Q: How does a nanobody grip a surface made mostly of strands, where greasy side chains lie among polar ones that need hydrogen-bond partners once water is displaced? The target is an invasion associated locus B family protein from Thauera.

Target sequence: MLKARAPRAIPLLLSLSLLLAPSMLRAQVAQGERFGDWVYECQALSGASKACALVQVHSFGEGDKRSVRFNISRPPQGGGVGMSVVVPLGIHLPNGIRGDVDGKNGFAMTPLTCVAQGCIATVPLDAGMIEALKAGRVLNLEFYGNAGRQQVKVAGSLKGITSGLRASGLD

Starting nanobody: EVQLVESGGGLVQAGGSLRLSCAASGSTPSILARGWYRQAPGKQRVVVASIDSDGTTYYSNSVKGRFTISRDNAKNTVYLQMNSLKPEDTAVYYCWLFAPFGFPYWGQGTQVTVSS

Modelled complex:
């Protein structure tokens, strides 16, 4: 005659699995989600992949017909966080494209190429520049048109930049 | 991830020709532009040629009339036809592509050497 003891099932670990749920509920940033004056935007790649950036489009000029696009993302090939801009065609590249935060923390952008959509320039964003963006109010961009005779200044907004960078994994 | 594979470099005598190719593979973006940079020994990397999504081309002054950029979208490939080569064209040639929002993707480069 075999006497088996009944198994004691105490589900002590059920409350522990509930404590892990907050980490697993972290949502991805949605396409089109706004962070103040910045938007998380994605464009399709081939094969169902996406390229995404934290984006601001700033309109200027007569009738707001011209614009600058600011993109903040991680370059696919090293280098941490970077900014690219798309500025209108017809700028004078030898005078350069420069930016700053609130009139401080100036940087020169590196021109890459001009395409039908505009001229493209980039700059790496080191940790110091990321902190300057988070602490600042205005992201200024300066370039020249009319064969270098017309200075153009664009005052981009940094409203929402801290939450946008954090949610996008760019800080 | 995008991968860029360059080919067609090598040694050629002055006055000769080479054709560079750059095939893009993997999850390629909607391409705004693609093209070629070069870096000569001890020099900075400079633009050679580019072609945008509309087929508009750009050439640096040093190569206009000698080099032709073209593409085959079905093969996801960009080409650089280099004619009338000069010793000053000696460099590592890098292909690149530029996607919306992002920084450019770069190839590893192919050596072009033009002997006199």
């Amino acid at each position: 005659m075999l006497k088996a003891r009944a198994p004691r099932a105490i589900p002590l670990l059920l409350s522990l699995s509930l404590l892990l749920a907050p980490s697993m509920l972290r949502a991805q940033v949605a396409q089109g989600e706004r962070f103040g004056d910045w938007v998380y935007e994605c464009q399709a790649l081939s094969g169902a992949s996406k390229a995404c950036a934290l984006v601001q489009v700033h309109s200027f000029g007569e009738g707001d017909k011209r614009s600058v696009r600011f993109n903040i993302s991680r370059p696919p090939q090293g280098g941490g966080v970077g900014m690219s801009v798309v500025v209108p065609l017809g700028i004078h590249l030898p005078n350069g494209i420069r930016g700053d935060v609130d009139g401080k923390n100036g940087f020169a952008m590196t021109p890459l190429t001009c395409v039908a959509q505009g001229c493209i320039a980039t700059v790496p964003l080191d940790a110091g520049m990321i902190e300057a963006l988070k602490a600042g109010r205005v992201l200024n961009l300066e370039f020249y048109g009319n064969a270098g005779r017309q200075q153009v200044k664009v005052a981009g907004s940094l409203k929402g930049i801290t939450s946008g960078l954090r949610a996008s994994g760019l800080d | 991830e995008v991968q860029l594979v360059e080919s067609g470099g090598g040694l050629v005598q002055a006055g000769g020709s080479l054709r560079l190719s750059c095939a893009a593979s993997g999850s390629t973006p909607s391409i705004l532009a693609r093209g070629w940079y070069r870096q000569a020994p001890g020099k900075q990397r400079v633009v050679v040629a580019s072609i945008d999504s509309d087929g508009t081309t750009y050439y640096s002054n040093s190569v206009k009339g000698r080099f032709t950029i073209s593409r085959d979208n079905a093969k996801n490939t960009v080409y650089l036809q280099m004619n009338s080569l000069k010793p000053e064209d000696t460099a590592v040639y890098y292909c690149w592509l530029f996607a919306p929002f992002g920084f450019p993707y770069w190839g590893q480069g192919t050596q072009v050497t033009v002997s006199s």

A: It has to match both shape and polarity. Initially, CDR1 meets target Leu45 and Ser46, CDR2 meets target Thr113 and Val115, and CDR3 spreads from target Gln43 to Leu112. Numbering is sequential along each chain, not by an antibody scheme. All structures and binding outcomes here are computed predictions, not measurements.

Q: Call the best design so far the reference, beginning with this one. What does G102S in CDR3 do?

A: Predicted affinity falls. Gly102 has no stable contact, yet the serine mutant cannot be placed reliably. The loop may need glycine's small size or backbone freedom.

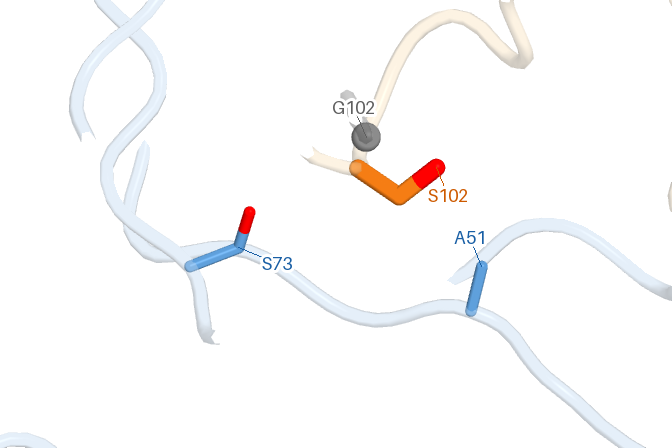
G102S near target Ala51 and Ser73, with the old side chain gray, the new one orange and target residues blue. Here and below, any dashes link polar atoms that lie close in one sampled model; the description keeps to bonds found in a majority of the models.

Q: And S30W, in CDR1?

A: This mutant is a poorer predicted binder. Ser30 only grazes target Ala44 and Leu45, and with tryptophan the binding arrangement becomes uncertain, perhaps because the indole lacks room.

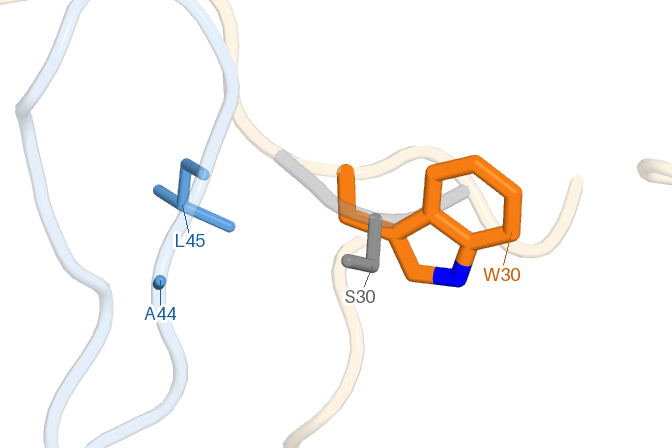
S30W beside target Ala44 and Leu45.

Q: What about Y58L+F98Y, in CDR2 and CDR3?

A: The pair is predicted to improve binding and becomes the reference. Leu58 brushes target Thr113, whereas Tyr58 has no lasting partner. Tyr98, like phenylalanine, rests against target Leu112 and Ile120, and binder Tyr105 gains contact with target Gln77. Neither swap can be credited alone.

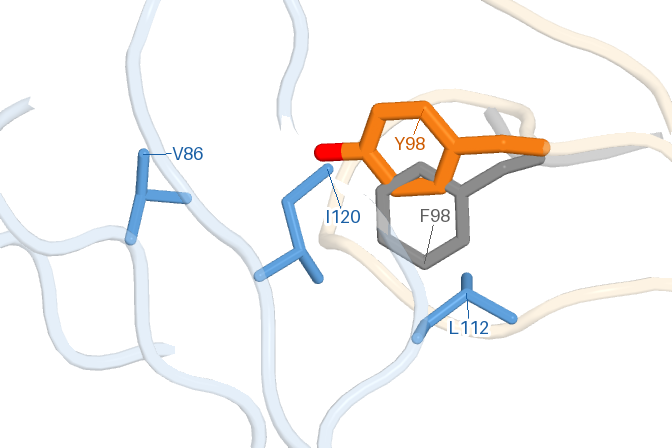
F98Y among target Val86, Leu112 and Ile120.

Q: How does F103V in CDR3 fare?

A: Predicted affinity rises, so the swap stays. Phe103 covers target Pro75, Gly82, Met83, Ser84 and Thr122, of which valine keeps only Gly82. Binder Tyr37 also loses its hydrogen bond to the backbone of target Leu112. These losses do not explain the gain.

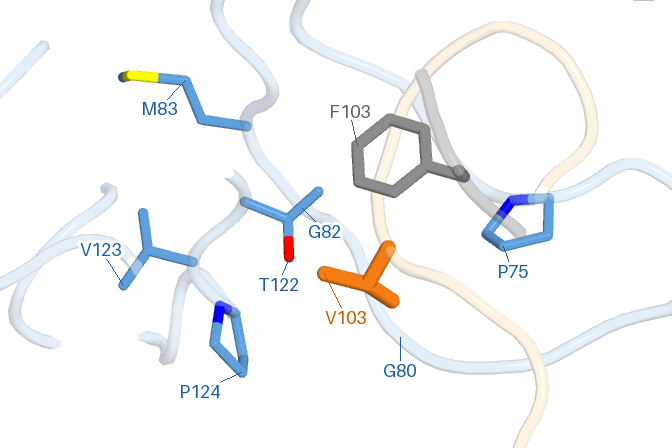
F103V with target Pro75, Gly82, Met83 and Thr122.

Q: And P104L, next door?

A: By the model, this mutant is less likely to bind, so proline stays. Both side chains touch target Leu112 and Thr122, and binder Ser30 gains a hydrogen bond to target Gln43, leaving the decline unexplained.

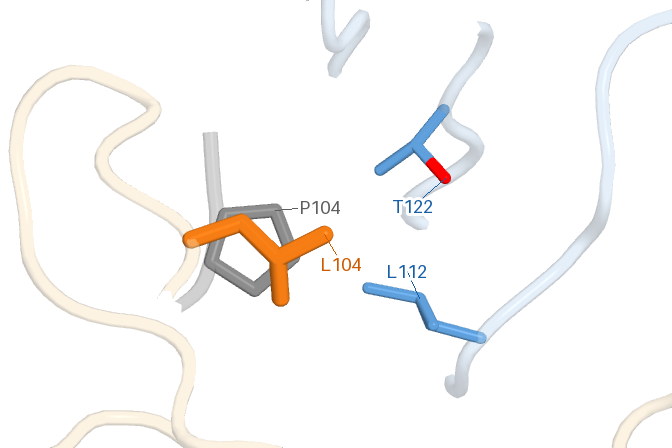
P104L by target Leu112 and Thr122, with the old binder laid onto the new pose.

Q: What comes of Y98I+P100L, both in CDR3?

A: Predicted affinity is about level, and the reference stands. Ile98 keeps the contacts with target Leu112 and Ile120, while position 100 trades packing against target Gln43 for a backbone hydrogen bond to it. A few contacts appear elsewhere, but binder Pro104 leaves target Leu112, so gains and losses may cancel.

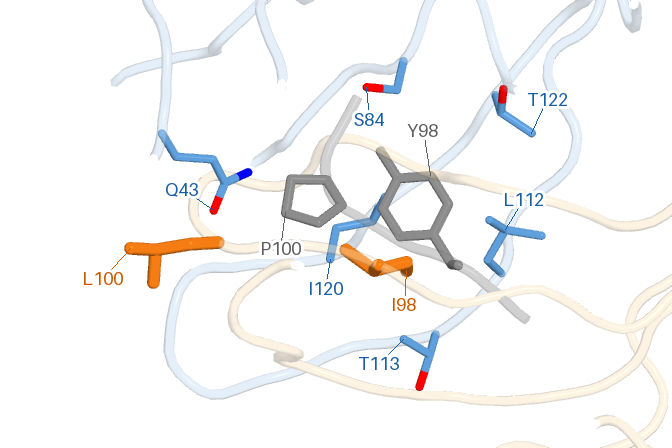
Y98I+P100L with target Gln43, Leu112 and Ile120.

Q: What if CDR2 takes a charge, with L58E?

A: That is predicted to impair binding. Leu58 sits against target Thr113 in the reference, while glutamate hardly reaches it. A carboxylate probably pays to shed water there and gets little back.

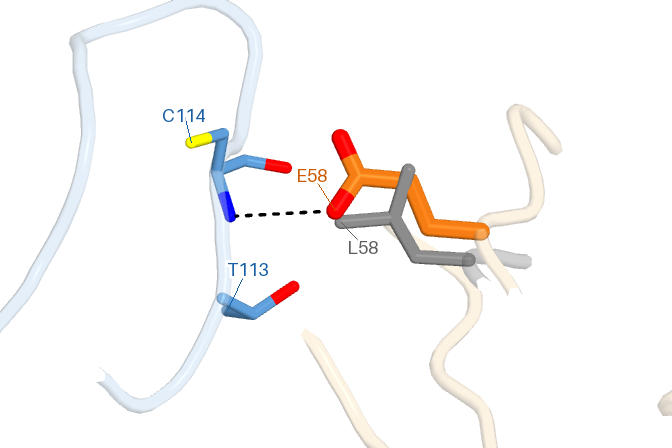
L58E near target Thr113 and Cys114.

Q: And a charge in CDR3, V103K?

A: Predicted affinity falls steeply. Val103 lies against target Gly82, whereas the lysine mutant finds no convincing placement. A long, charged chain may be hard to accommodate so near the target's backbone.

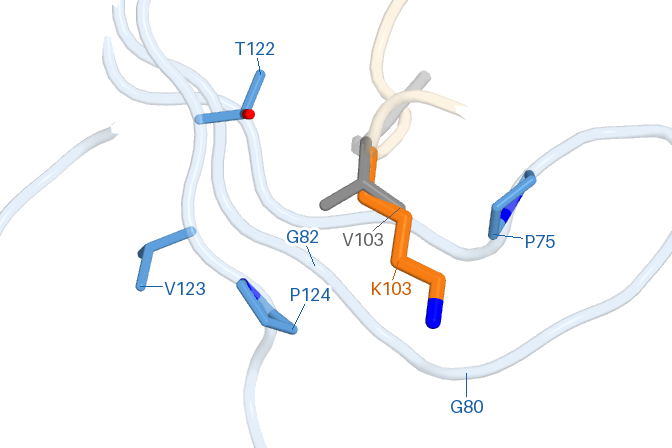
V103K near target Pro75, Gly82 and Thr122.

Q: What does P100A do in that loop?

A: Predicted binding is essentially unchanged, and proline is retained. Alanine gives up the contact with target Gln43, which suggests that this packing contributes little.

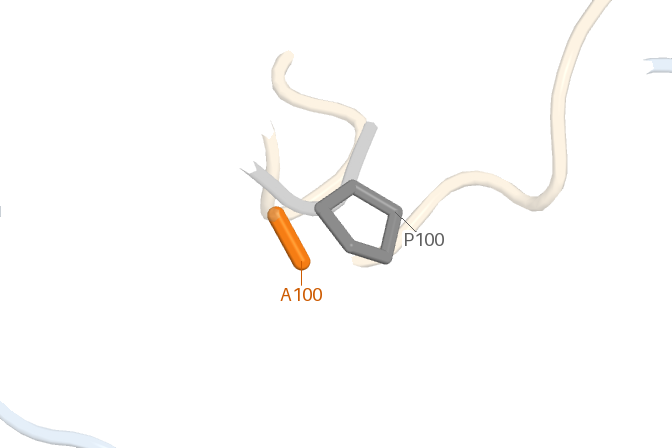
P100A, with the old binder laid onto the new pose and no target residue close enough to draw.

Q: How about W96S, at the base of CDR3?

A: The mutant is far less likely to bind, by the model. Trp96 lies across target Leu112 and Thr113, and with serine no dependable complex emerges. A small hydroxyl side chain presumably cannot replace that broad nonpolar cover.

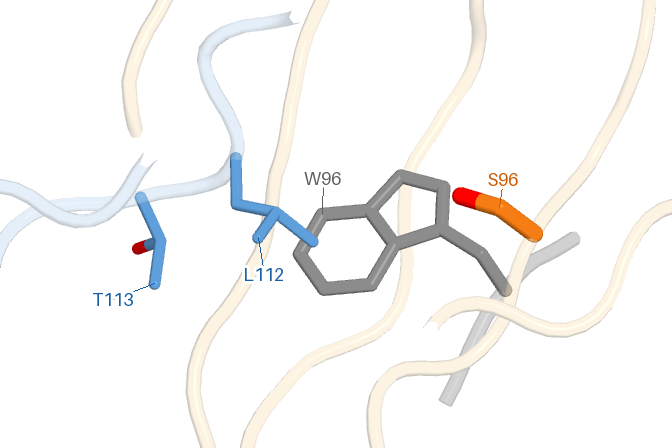
W96S beside target Leu112 and Thr113.

Q: And S50T+F101L, spanning CDR2 and CDR3?

A: It is a much poorer predicted binder. In the reference, Ser50 hydrogen-bonds to target Thr113, and Phe101 leans on target Gln43 and Arg69. The mutant's placement is uncertain, and either swap or both could be responsible.

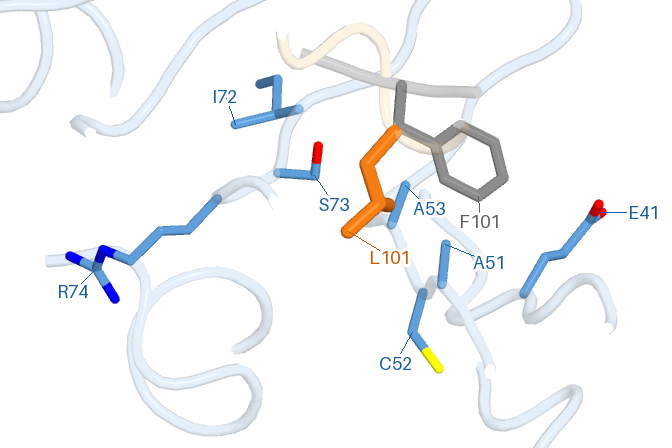
F101L near target Glu41, Ala51 and Ala53, with the mutant laid onto the earlier design's pose.

Q: What about F101V alone?

A: Predicted affinity rises sharply, making this the reference. Val101 nestles against target Gln43, Cys52 and Ala53, and its backbone hydrogen-bonds to that glutamine. Compared with the phenyl ring, a compact branched group may let the loop settle closer to the strands.

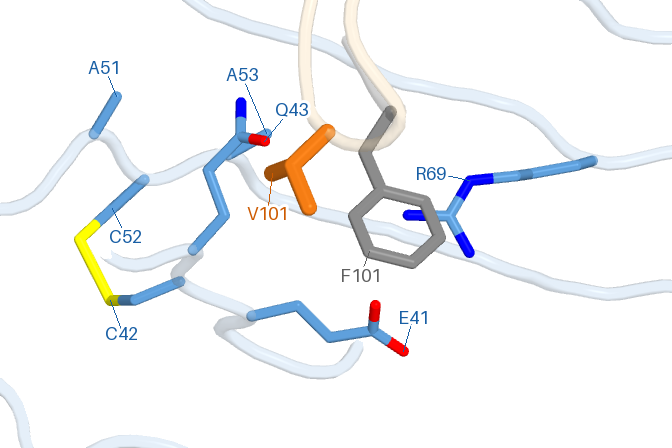
F101V with target Gln43, Cys52 and Ala53, the old binder laid onto the new pose.

Q: What does P104L do in this background?

A: Here it is predicted to improve binding, and it is carried forward. Of proline's partners, target Leu112 and Thr122, leucine keeps the former. Binder Leu32 and Leu58 gain contacts with target Val115 and Cys114 respectively, and binder Ser30 again bonds to target Gln43, though some CDR3 contacts go. Only F101V separates this background from the earlier one, so leucine's benefit appears to depend on it.

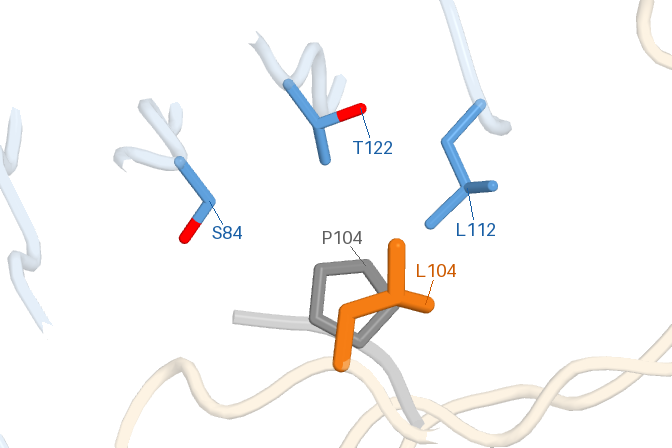
P104L with target Ser84, Leu112 and Thr122.

Q: And L104F at the same position?

A: Predicted affinity drops a long way. Phenylalanine keeps target Leu112 and adds target Thr122, but binder Tyr98 loses that leucine, and binder Gly26 loses its backbone bond to target Ser46. The ring may displace its neighbours.

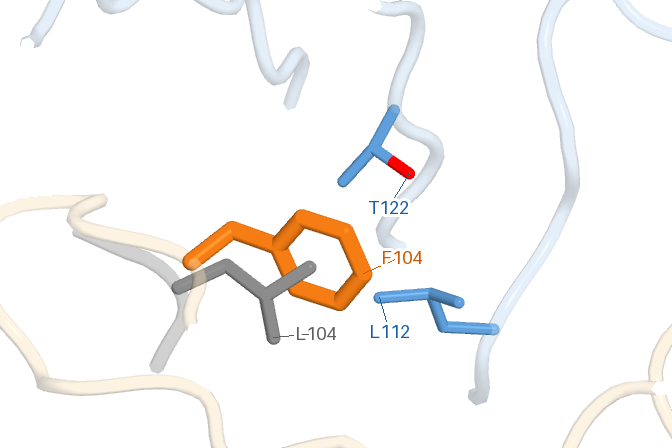
L104F beside target Leu112 and Thr122.

Q: What happens with V101G?

A: The model makes it much less likely to bind. In the current reference, Val101 contacts target Glu41, Cys42, Gln43 and Ala51, with backbone bonds to target Gln43 and Arg69. Glycine merely skims the area, probably both emptying the space and loosening the loop.

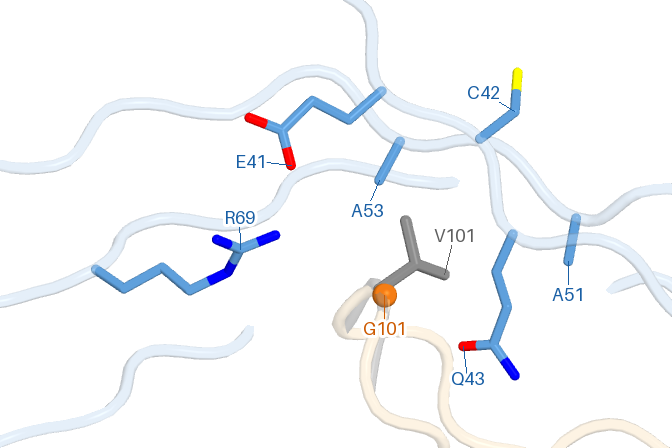
V101G among target Glu41, Cys42, Gln43 and Arg69.

Q: How does Y98L fare?

A: It is predicted to impair binding severely. Tyr98 now hydrogen-bonds to target Asn71 and Ser84 while touching target Leu112 and Ile120. Leucine, lacking a hydroxyl, contacts target Val115 and Ile120; the binder shifts, and CDR1 loses bonds to target Ser46. The earlier tolerance of isoleucine, alongside P100L, may reflect a reference in which tyrosine lacks those hydrogen bonds.

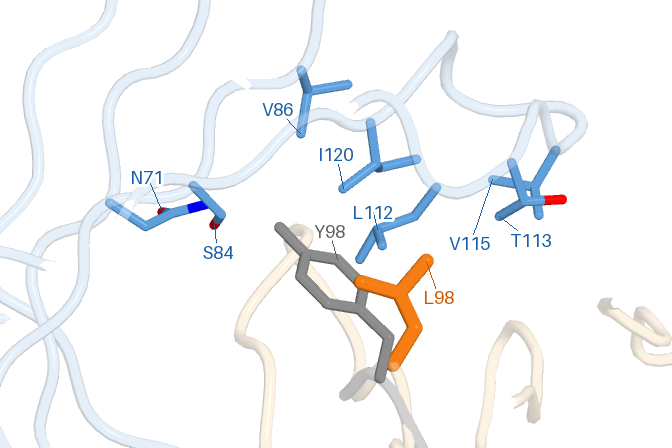
Y98L with target Asn71, Ser84, Leu112, Val115 and Ile120.

Q: And V101I?

A: It is an equally good predicted binder, or nearly so, and valine stays. Isoleucine keeps target Glu41, Cys42 and Gln43, including the backbone bond to the glutamine, but drops target Ala51 and Arg69. Its similar branching may preserve the essential fit.

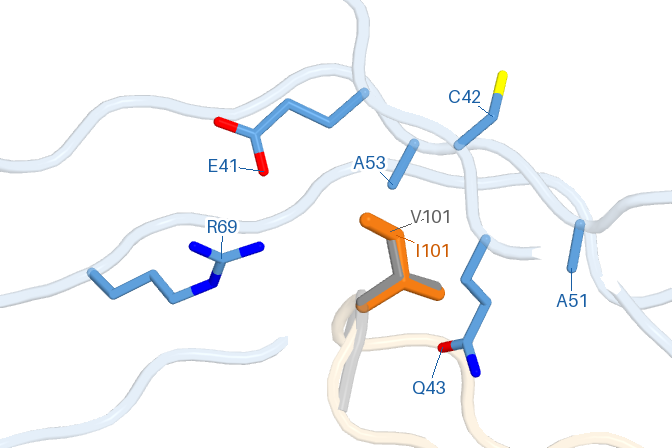
V101I among target Glu41, Cys42, Gln43 and Ala51.

Q: What about G102A?

A: Predicted affinity falls heavily. Gly102 makes a backbone hydrogen bond to target Ser84, whereas alanine touches target Asn71 instead, and CDR1 loses bonds to target Ser46 and Ser49. As with serine, even a small side chain seems to disturb the loop.

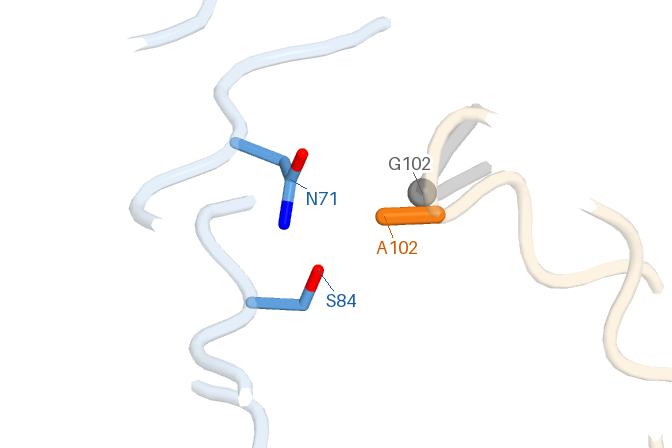
G102A near target Asn71 and Ser84.

Q: Which design comes out best overall?

A: The one carrying Y58L+F98Y+F101V+F103V+P104L, a far better predicted binder than the start, with a confidently modelled interface.

Its sequence: EVQLVESGGGLVQAGGSLRLSCAASGSTPSILARGWYRQAPGKQRVVVASIDSDGTTLYSNSVKGRFTISRDNAKNTVYLQMNSLKPEDTAVYYCWLYAPVGVLYWGQGTQVTVSS

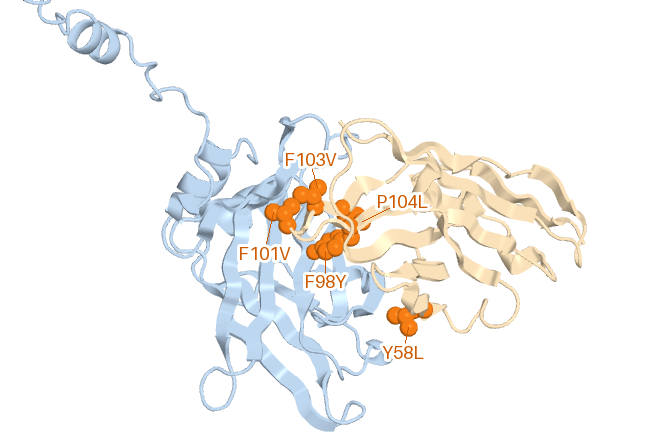
The whole final complex, target pale blue and binder pale orange, with side chains that differ from the start as orange spheres.

Q: So what does this target want from a binder?

A: The predictions favor nonpolar cover over target Leu112, supplied by binder Trp96, Tyr98 and Leu104, with the tyrosine also bonding to target Asn71 and Ser84. In CDR3 they favor valine or isoleucine at 101, glycine at 102 and valine at 103. Leucine at 104 helps once Val101 is present, while position 100 looks tolerant. Around that core, CDR1 hydrogen-bonds to target Ser46, binder Ser50 bonds to target Thr113, and leucine suits binder position 58 better than glutamate.

They disfavor tryptophan at binder position 30, lysine at 103, and phenylalanine at 101, 103 or 104, even where the ring touches more of the target. They also argue against stripping Trp96 or Val101 down to a tiny residue, replacing Tyr98 with leucine, or giving Gly102 a side chain.